The target is a DUF951 domain-containing protein from Clostridium.

Target sequence: MMKVFNLGDIVEMKKVHPCGSKDWEIIRLGADIKIKCLGCARIVMLPRVKFDSGVKKIIKENALNKEKGIAKE

Starting antibody Fv, with heavy (HC) and light (LC) chains each numbered sequentially: VH: EVQLQQSGAELVRPGALVKLSCKASGFTFTRSPMHWVKQRPEQGLELIGWIGTFDGETIYDPKFQDKASITADTSSNTAYLQLSSLTSEDTAVYYCARLERGALQYWGQGTTLTVSS VL: DIKMTQSPSSMSASLGESVTITCKASRDRVAPLSWYQQKPWKSPKTLIYYADFLADGVPSRFSGSGSGQDYSLTISSLESDDTATYYCLQHGGLDGTFGSGTKLELK

Structure prediction before any mutation:
């Protein structure tokens, strides 16, 4: 599953966090990915492969560059 | 049906201590961090803090760090807000609320606290 | 911590008009933003979450927009029932800041 992720994206993960939330904010990209639970603010770091396989979908793209938004503005 | 039922109005003297309650139903209590929000008359909403009901961890806004104490009792599905050293600035409506999908989606009915000499 | 500057603080508008309420964050990295409506003697009600997602049961004449530091709530085709105070909130779990509120009255 190859997806393009940006800092600040809100993603739904397949596994529910113990706090009851499935929604996470991406706060660091790289070989390891840091995500913050939007239910309880817990931070988890995952290897990129585990992050990619655990993502169900991108709920909201945070960092749309100007090229992506030009036609709408 | 998610419900947050708060305790009744309080009239207290300055310097006193009060403990407000928020009883939850219609969802799994340990899977929902509980938030407390203050609203003074003619003022906006202020987030006091929250408690992670699955692990008991608390986060406070620095403004309330020495004023508020948030606890929860999982056996009764109840969150508590304790306020100490009360002054007229603590006269407000206090709400409990449950976060879902990035917003405080469920709110209690509010508890009016009046601090009067 | 983030300051959310909400404007205007109050406004009057006529039935059927469109109004826009703004919240500006003091820095670029803003936690998820939501909008609330509060009527007198009532608890706040969620209108918008994640900046532009409409909450269940909220009429589509309410809309949210914005990113970075600048966020807006637009109410089109105003109805008398829209008389209320509106608040934004940014909340990322470790911190949370409400805007100061906008009191909307229908003429």
């Amino acid at each position: 599953m190859m997806k393009v992720f940006n800092l600040g994206d809100i993603v739904e993960m397949k596994k529910v966090h113990p706090c009851g939330s499935k929604d996470w904010e991406i706060i660091r990209l790289g070989a390891d990915i840091k995500i913050k639970c939007l239910g309880c603010a817990r931070i988890v770091m995952l290897p990129r492969v585990k992050f990619d396989s655990g993502v169900k979908k991108i709920i909201k793209e945070n960092a749309l560059n100007k090229e992506k938004g030009i036609a709408k503005e | 049906e998610v419900q947050l039922q708060q305790s009744g109005a309080e009239l207290v003297r300055p310097g006193a201590l009060v403990k407000l309650s928020c009883k939850a139903s219609g969802f799994t209590f340990t899977r929902s961090p509980m938030h407390w929000v203050k609203q003074r008359p003619e003022q906006g909403l202020e987030l006091i803090g929250w408690i992670g009901t699955f692990d008991g961890e608390t986060i406070y806004d620095p403004k309330f760090q020495d004023k508020a104490s948030i606890t929860a009792d999982t056996s009764s599905n109840t969150a508590y807000l304790q306020l100490s050293s009360l002054t007229s600035e603590d006269t407000a409506v206090y709400y409990c609320a449950r976060l879902e999908r990035g917003a405080l989606q469920y709110w209690g009915q509010g508890t009016t606290l009046t601090v009067s000499s | 911590d983030i300051k959310m500057t909400q404007s205007p603080s109050s406004m009057s508008a006529s039935l059927g008009e469109s109004v826009t309420i703004t919240c500006k964050a003091s820095r670029d990295r803003v936690a998820p933003l939501s909008w609330y409506q509060q009527k007198p003697w009532k608890s706040p009600k969620t209108l918008i979450y994640y900046a532009d997602f409409l909450a269940d049961g909220v009429p589509s004449r309410f809309s949210g927009s914005g990113s970075g530091q600048d966020y807006s709530l637009t109410i089109s085709s105003l109805e008398s029932d829209d008389t209320a105070t509106y608040y934004c909130l940014q909340h990322g779990g470790l911190d949370g800041t409400f805007g100061s509120g906008t009191k909307l009255e229908l003429k």

All structures and binding effects here were computed rather than measured, so they may be mistaken.

## Mutant 1

HC Arg101→Asp replaced a salt bridge partner of target Asp23, and LC Leu94→Met changed a residue resting on target Ala41. The modelled interaction got much weaker, and the starting design remained the incumbent. No reliable pose emerged. Facing one aspartate with another probably caused repulsion, though the methionine may also have contributed.

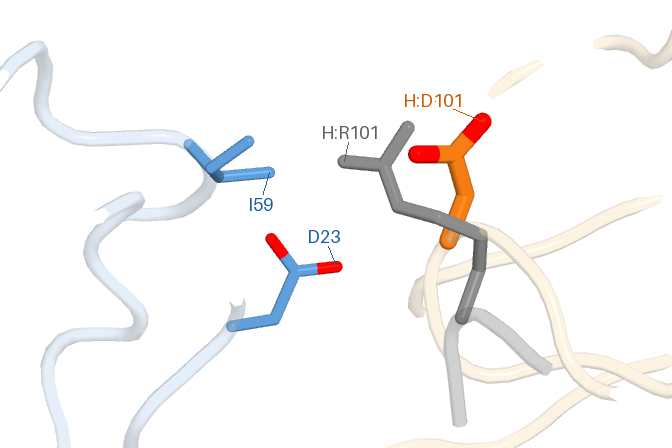
HC Arg101→Asp near target Asp23 and Ile59, with the old side chain gray, the new one orange and target residues blue. Only one of the repeated predictions is pictured each time, with dashes for its possible hydrogen bonds; the text goes by what most predictions agree on, which may be fewer bonds.

## Mutant 2

This combined HC Arg31→Asp, HC Leu99→Ile and LC Gly93→Lys. The original residues lay against target Gly20, lay against target Gly39 and grazed target Ala41, respectively. Predicted binding weakened, so the mutations were dropped. With no trustworthy pose, the cause could not be traced.

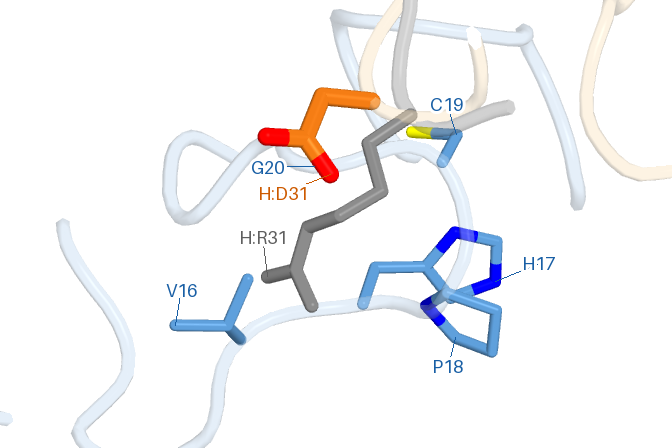
HC Arg31→Asp overlaid on the incumbent's pose, beside target Val16 through Gly20.

## Mutant 3

HC Asp55→Asn removed the charge pairing with target Arg42, while LC Pro32→Thr altered a contact with target Leu38. The modelled interaction was about as strong as before, and the incumbent stayed. HC Asn55 had no consistent partner, but LC Thr32 still met Leu38. The salt bridge seemed dispensable, unless threonine offset its loss.

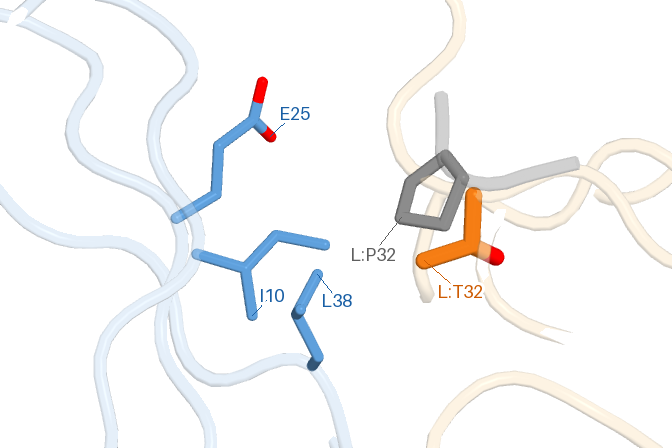
LC Pro32→Thr with target Ile10, Glu25 and Leu38.

## Mutant 4

LC Asp52→Lys reversed the charge paired with target Lys60, and LC Leu94→Val shortened the side chain on target Ala41. A large drop in modelled strength ruled this mutant out. Its placement was uncertain, but lysine facing lysine was a plausible cause.

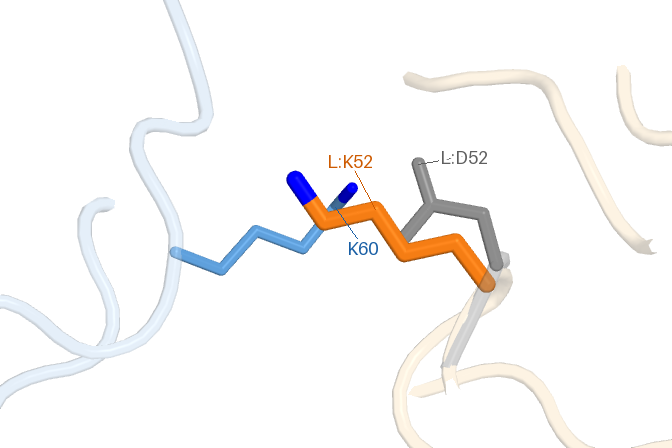
LC Asp52→Lys overlaid on the incumbent's pose, near target Lys60.

## Mutant 5

LC Tyr50→Asn came with HC Arg31→Asn and LC Leu94→Ile. The tyrosine had covered target Ile10, Leu38 and Ile59 and hydrogen-bonded to target Asp23; the other two had touched target Gly20 and Ala41. The modelled interaction became far weaker, and none was kept. No dependable pose was found. I suspect asparagine was too small and polar for that hydrophobic patch.

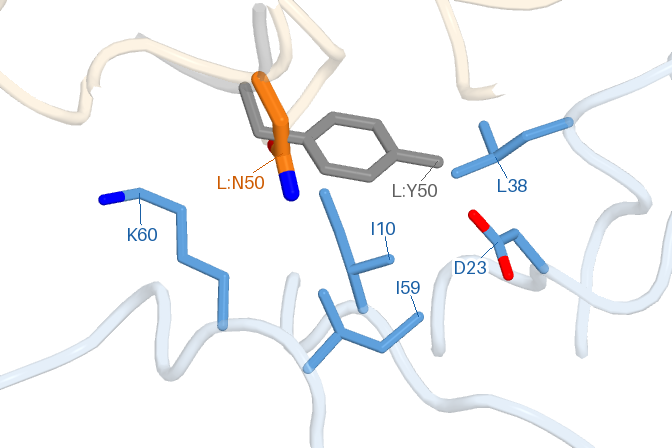
LC Tyr50→Asn overlaid on the incumbent's pose, with target Ile10, Asp23, Leu38, Ile59 and Lys60.

## Mutant 6

HC Pro33→Asn, at a contact with target Cys40, was paired with LC Asp52→Lys, opposite target Lys60. The incumbent stood, as predicted binding was much weaker. The complex had no convincing pose. A second large loss with LC Lys52 pointed toward charge repulsion, although that mutation was never tested alone.

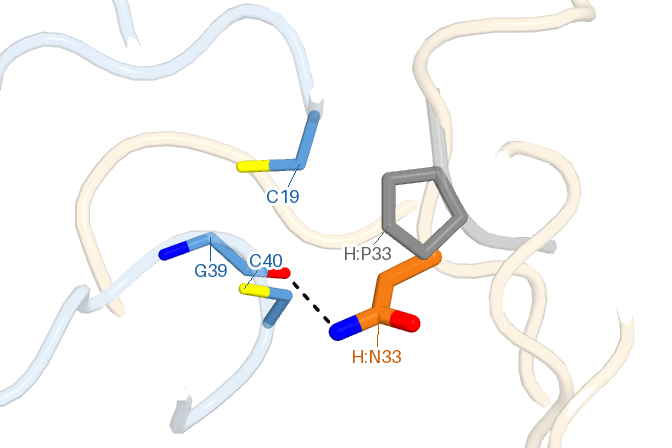
HC Pro33→Asn with target Cys19, Gly39 and Cys40.

## Mutant 7

HC Arg31→Leu changed the neighbor of target Gly20, and LC Tyr50→Ile removed the ring over target Ile10, Leu38 and Ile59. The modelled interaction weakened sharply, and both were discarded. No pose was reliable. Hydrophobicity alone may not have sufficed, since isoleucine lacks tyrosine's broad face and its hydroxyl for target Asp23.

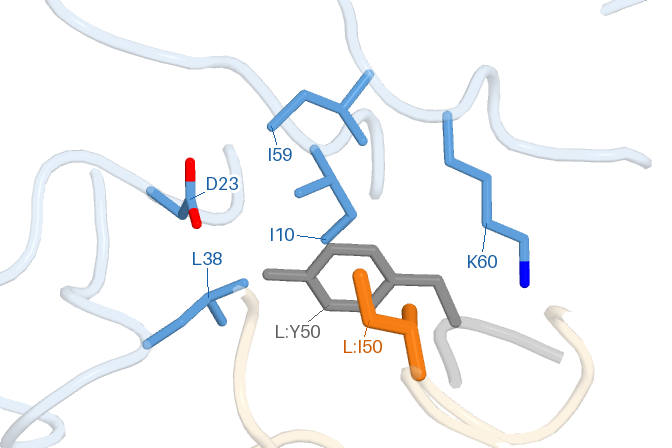
LC Tyr50→Ile with target Ile10, Asp23, Leu38, Ile59 and Lys60.

## Mutant 8

HC Pro33→Val changed a residue touching target Cys40, and HC Gly52→Val added a side chain where there had been no regular contact. The modelled interaction got much stronger, making this the incumbent. HC Val33 settled against target Gly39 and HC Val52 against Cys40, while HC Arg31 lost its packing with target Gly20. Together, the compact nonpolar valines probably filled space around this loop.

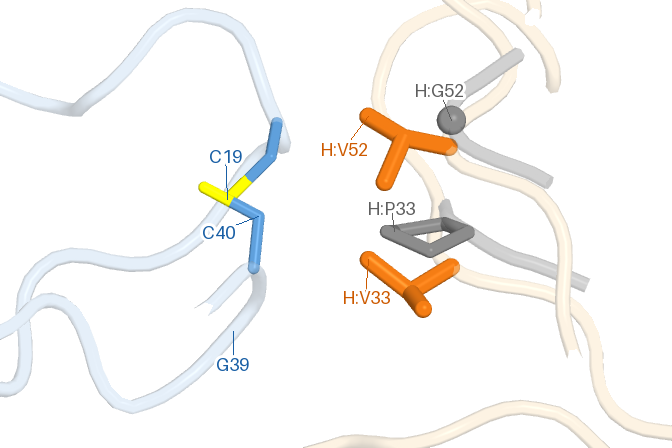
HC Pro33→Val and HC Gly52→Val with target Cys19, Gly39 and Cys40.

## Mutant 9

The mutations were HC Glu57→Arg, LC Pro32→Ile and LC Asp95→Pro. The glutamate had formed a salt bridge with target Arg42, the proline had touched target Leu38, and the aspartate had no lasting contact. Predicted binding strengthened, and all three were carried forward.

HC Arg57 lay against target Cys40 and hydrogen-bonded to its backbone, despite the nearby positive charge of Arg42. LC Ile32 kept the Leu38 contact, and LC Pro95 found no steady partner. HC Val33 gained packing with target Cys19 and Cys40, as did HC Trp50 with Cys40. A snugger fit around the cysteines may have helped, but no mutation was isolated.

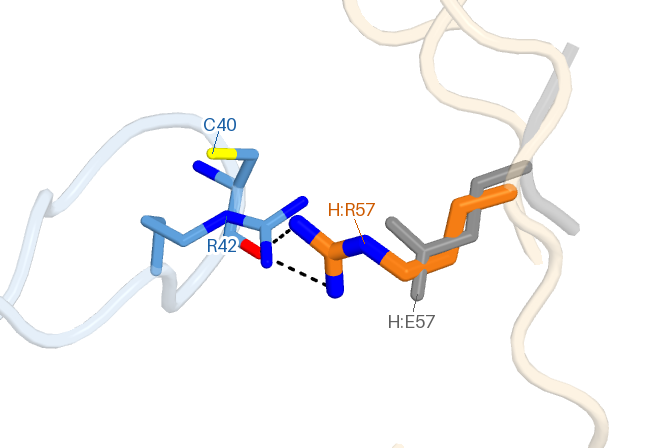
HC Glu57→Arg with target Cys40 and Arg42.

## Mutant 10

HC Gly102→Ala and LC Gly92→Arg replaced two glycines, the first without a steady contact and the second only brushing target Lys36. This became the incumbent, with a stronger modelled interaction. HC Ala102 grazed target Leu38 and LC Ile32 gained target Ile10, while HC Val33 lost target Cys19. LC Arg92 sat near the like-charged Lys36, which did not explain the gain; better hydrophobic coverage might have.

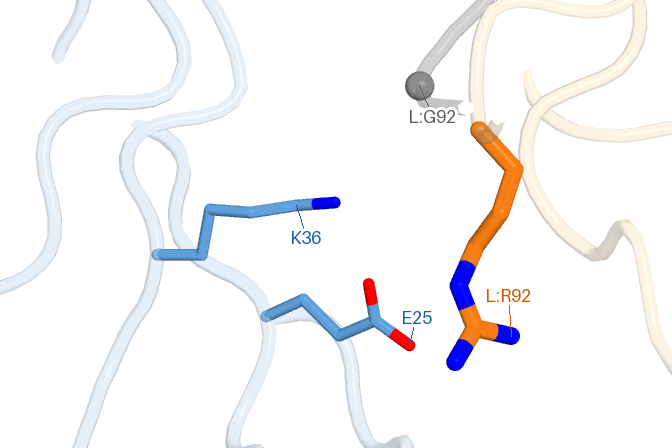
LC Gly92→Arg with target Glu25 and Lys36.

## Mutant 11

LC Tyr50→Glu and LC Phe53→Leu removed two rings. The tyrosine had covered the target's Ile10/Leu38/Ile59 patch and hydrogen-bonded with Asp23 and Lys60, and the phenylalanine had lain on target Ile59 and Lys60. The modelled interaction was far weaker, so the incumbent held. The pose was uncertain, but glutamate likely suited neither the nonpolar surface nor the acidic Asp23.

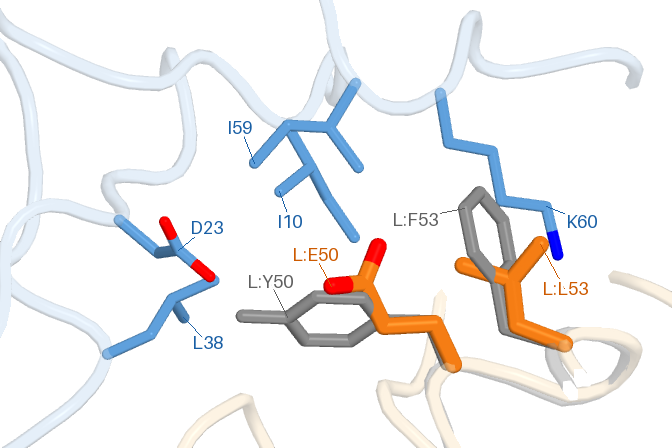
LC Tyr50→Glu and LC Phe53→Leu overlaid on the incumbent's pose, with target Ile10, Asp23, Leu38, Ile59 and Lys60.

## Mutant 12

HC Phe54→Asn took a ring off target Pro18 and Cys19, while LC Arg29→Tyr replaced a residue skimming target Asn62 and Asn65. Modelled strength hardly moved, and neither was adopted. HC Asn54 kept only Pro18, LC Tyr29 reached target Leu64, and HC Arg57 added packing with target Arg42. Gains and losses may have cancelled.

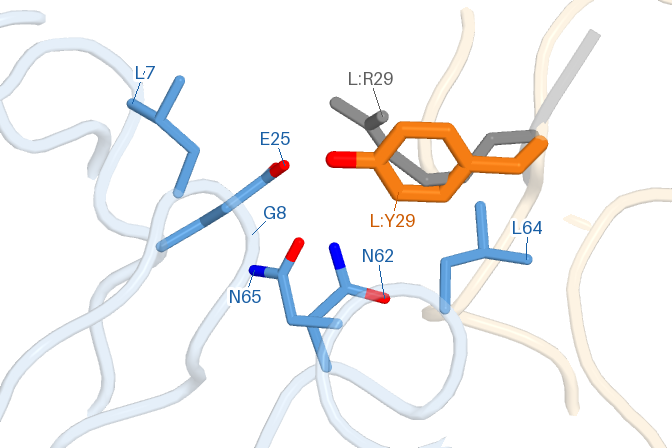
LC Arg29→Tyr with nearby target residues including Asn62, Leu64 and Asn65.

## Mutant 13

This mutant carried HC Val52→Ile, HC Arg101→Ile and LC Tyr50→Arg. The valine had touched target Cys40, the arginine had by now paired with both target Glu12 and Asp23, and the tyrosine had covered the hydrophobic patch. Predicted binding fell steeply, leaving the incumbent in place. No credible pose remained. Losing the salt bridges and the ring together was the likeliest explanation.

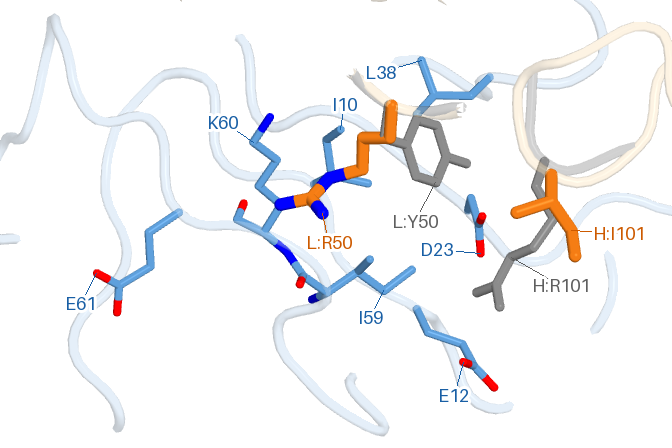
LC Tyr50→Arg and HC Arg101→Ile overlaid on the incumbent's pose, with target residues including Ile10, Glu12, Asp23, Leu38 and Ile59.

## Mutant 14

HC Trp50→Lys replaced the ring against target Cys40, and LC Ile32→Val trimmed a side chain spanning target Ile10 and Leu38. The modelled interaction got weaker, and the pair was set aside. HC Lys50 only grazed target Gly39, LC Val32 no longer reached Ile10, and HC Val33 traded Cys40 for target Cys19. Reduced nonpolar coverage at either site could have been responsible.

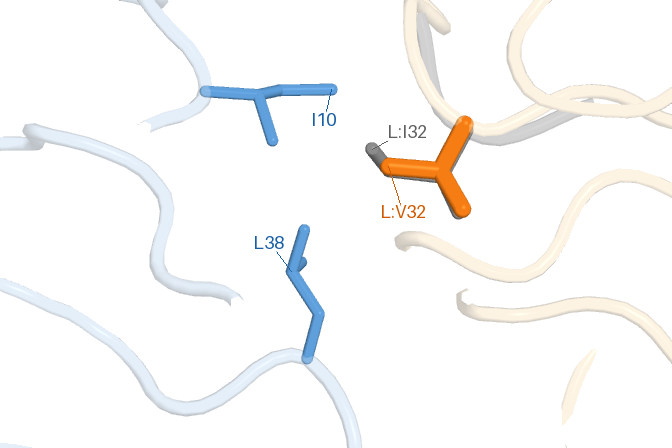
LC Ile32→Val with target Ile10 and Leu38.

## Mutant 15

HC Phe54→Tyr added a hydroxyl to the ring on target Pro18 and Cys19, and LC Arg92→Thr removed the positive charge beside target Lys36. The modelled interaction was essentially unchanged, and so the incumbent stayed. HC Tyr54 kept both contacts, while LC Thr92 made a backbone hydrogen bond with Lys36. Arginine therefore seemed unnecessary there.

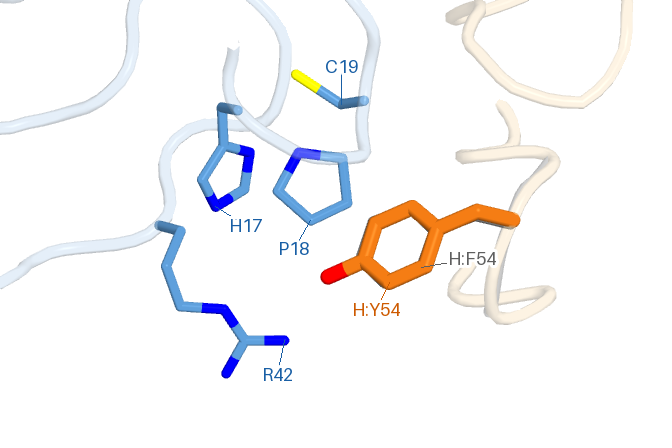
HC Phe54→Tyr with target His17, Pro18, Cys19 and Arg42.

## Mutant 16

HC Arg31→Gln changed a residue just brushing target Pro18, Cys19 and Gly20. HC Arg57→Glu reverted the residue bonded to the backbone of target Cys40. Predicted binding stayed level, and neither was kept. HC Gln31 made the same faint contacts, and HC Glu57 restored the salt bridge with target Arg42. HC Val33 also regained Cys19, and LC Arg29 met target Leu64. The two ways of using HC position 57 appeared roughly equivalent.

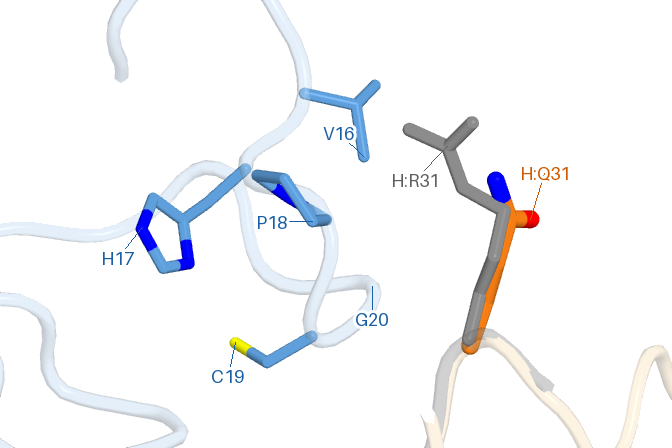
HC Arg31→Gln beside target Val16 through Gly20.

## What the predictions favor

The best design was mutant 10, with a confidently predicted interface and a much stronger modelled interaction than the start. It carried HC Val33, Val52, Arg57 and Ala102, plus LC Ile32, Arg92 and Pro95.

Final sequence: VH: EVQLQQSGAELVRPGALVKLSCKASGFTFTRSVMHWVKQRPEQGLELIGWIVTFDGRTIYDPKFQDKASITADTSSNTAYLQLSSLTSEDTAVYYCARLERAALQYWGQGTTLTVSS VL: DIKMTQSPSSMSASLGESVTITCKASRDRVAILSWYQQKPWKSPKTLIYYADFLADGVPSRFSGSGSGQDYSLTISSLESDDTATYYCLQHRGLPGTFGSGTKLELK

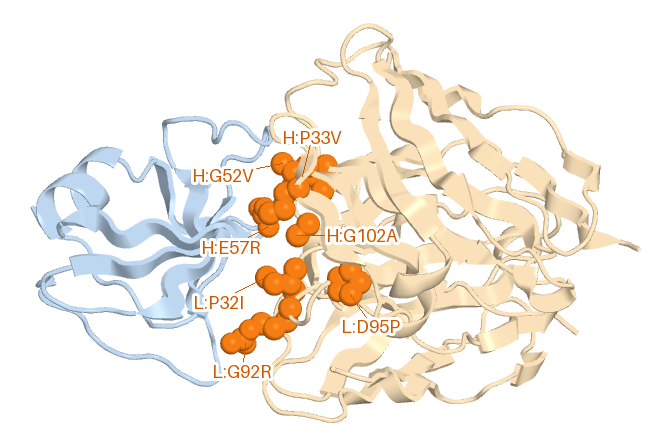
The final complex, with the target pale blue, the binder pale orange and side chains that differ from the start as orange spheres.

The predictions favored nonpolar coverage of two target surfaces. Around Gly39 and Cys40, that meant compact valines at HC 33 and 52 alongside HC Trp50. Over Ile10, Leu38 and Ile59, it meant LC Tyr50, whose hydroxyl could also serve Asp23, flanked by LC Ile32 and Phe53. They also favored opposite charges at two sites: HC Arg101 for target Glu12 and Asp23, and LC Asp52 for target Lys60.

HC 54, 55 and 57 and LC 92 looked more forgiving. Since mutations always came in groups, these assignments remain inferences. The changes to avoid were replacing LC Tyr50, removing or reversing the charge at HC 101, putting a positive charge at LC 52, and thinning the nonpolar cover on either surface.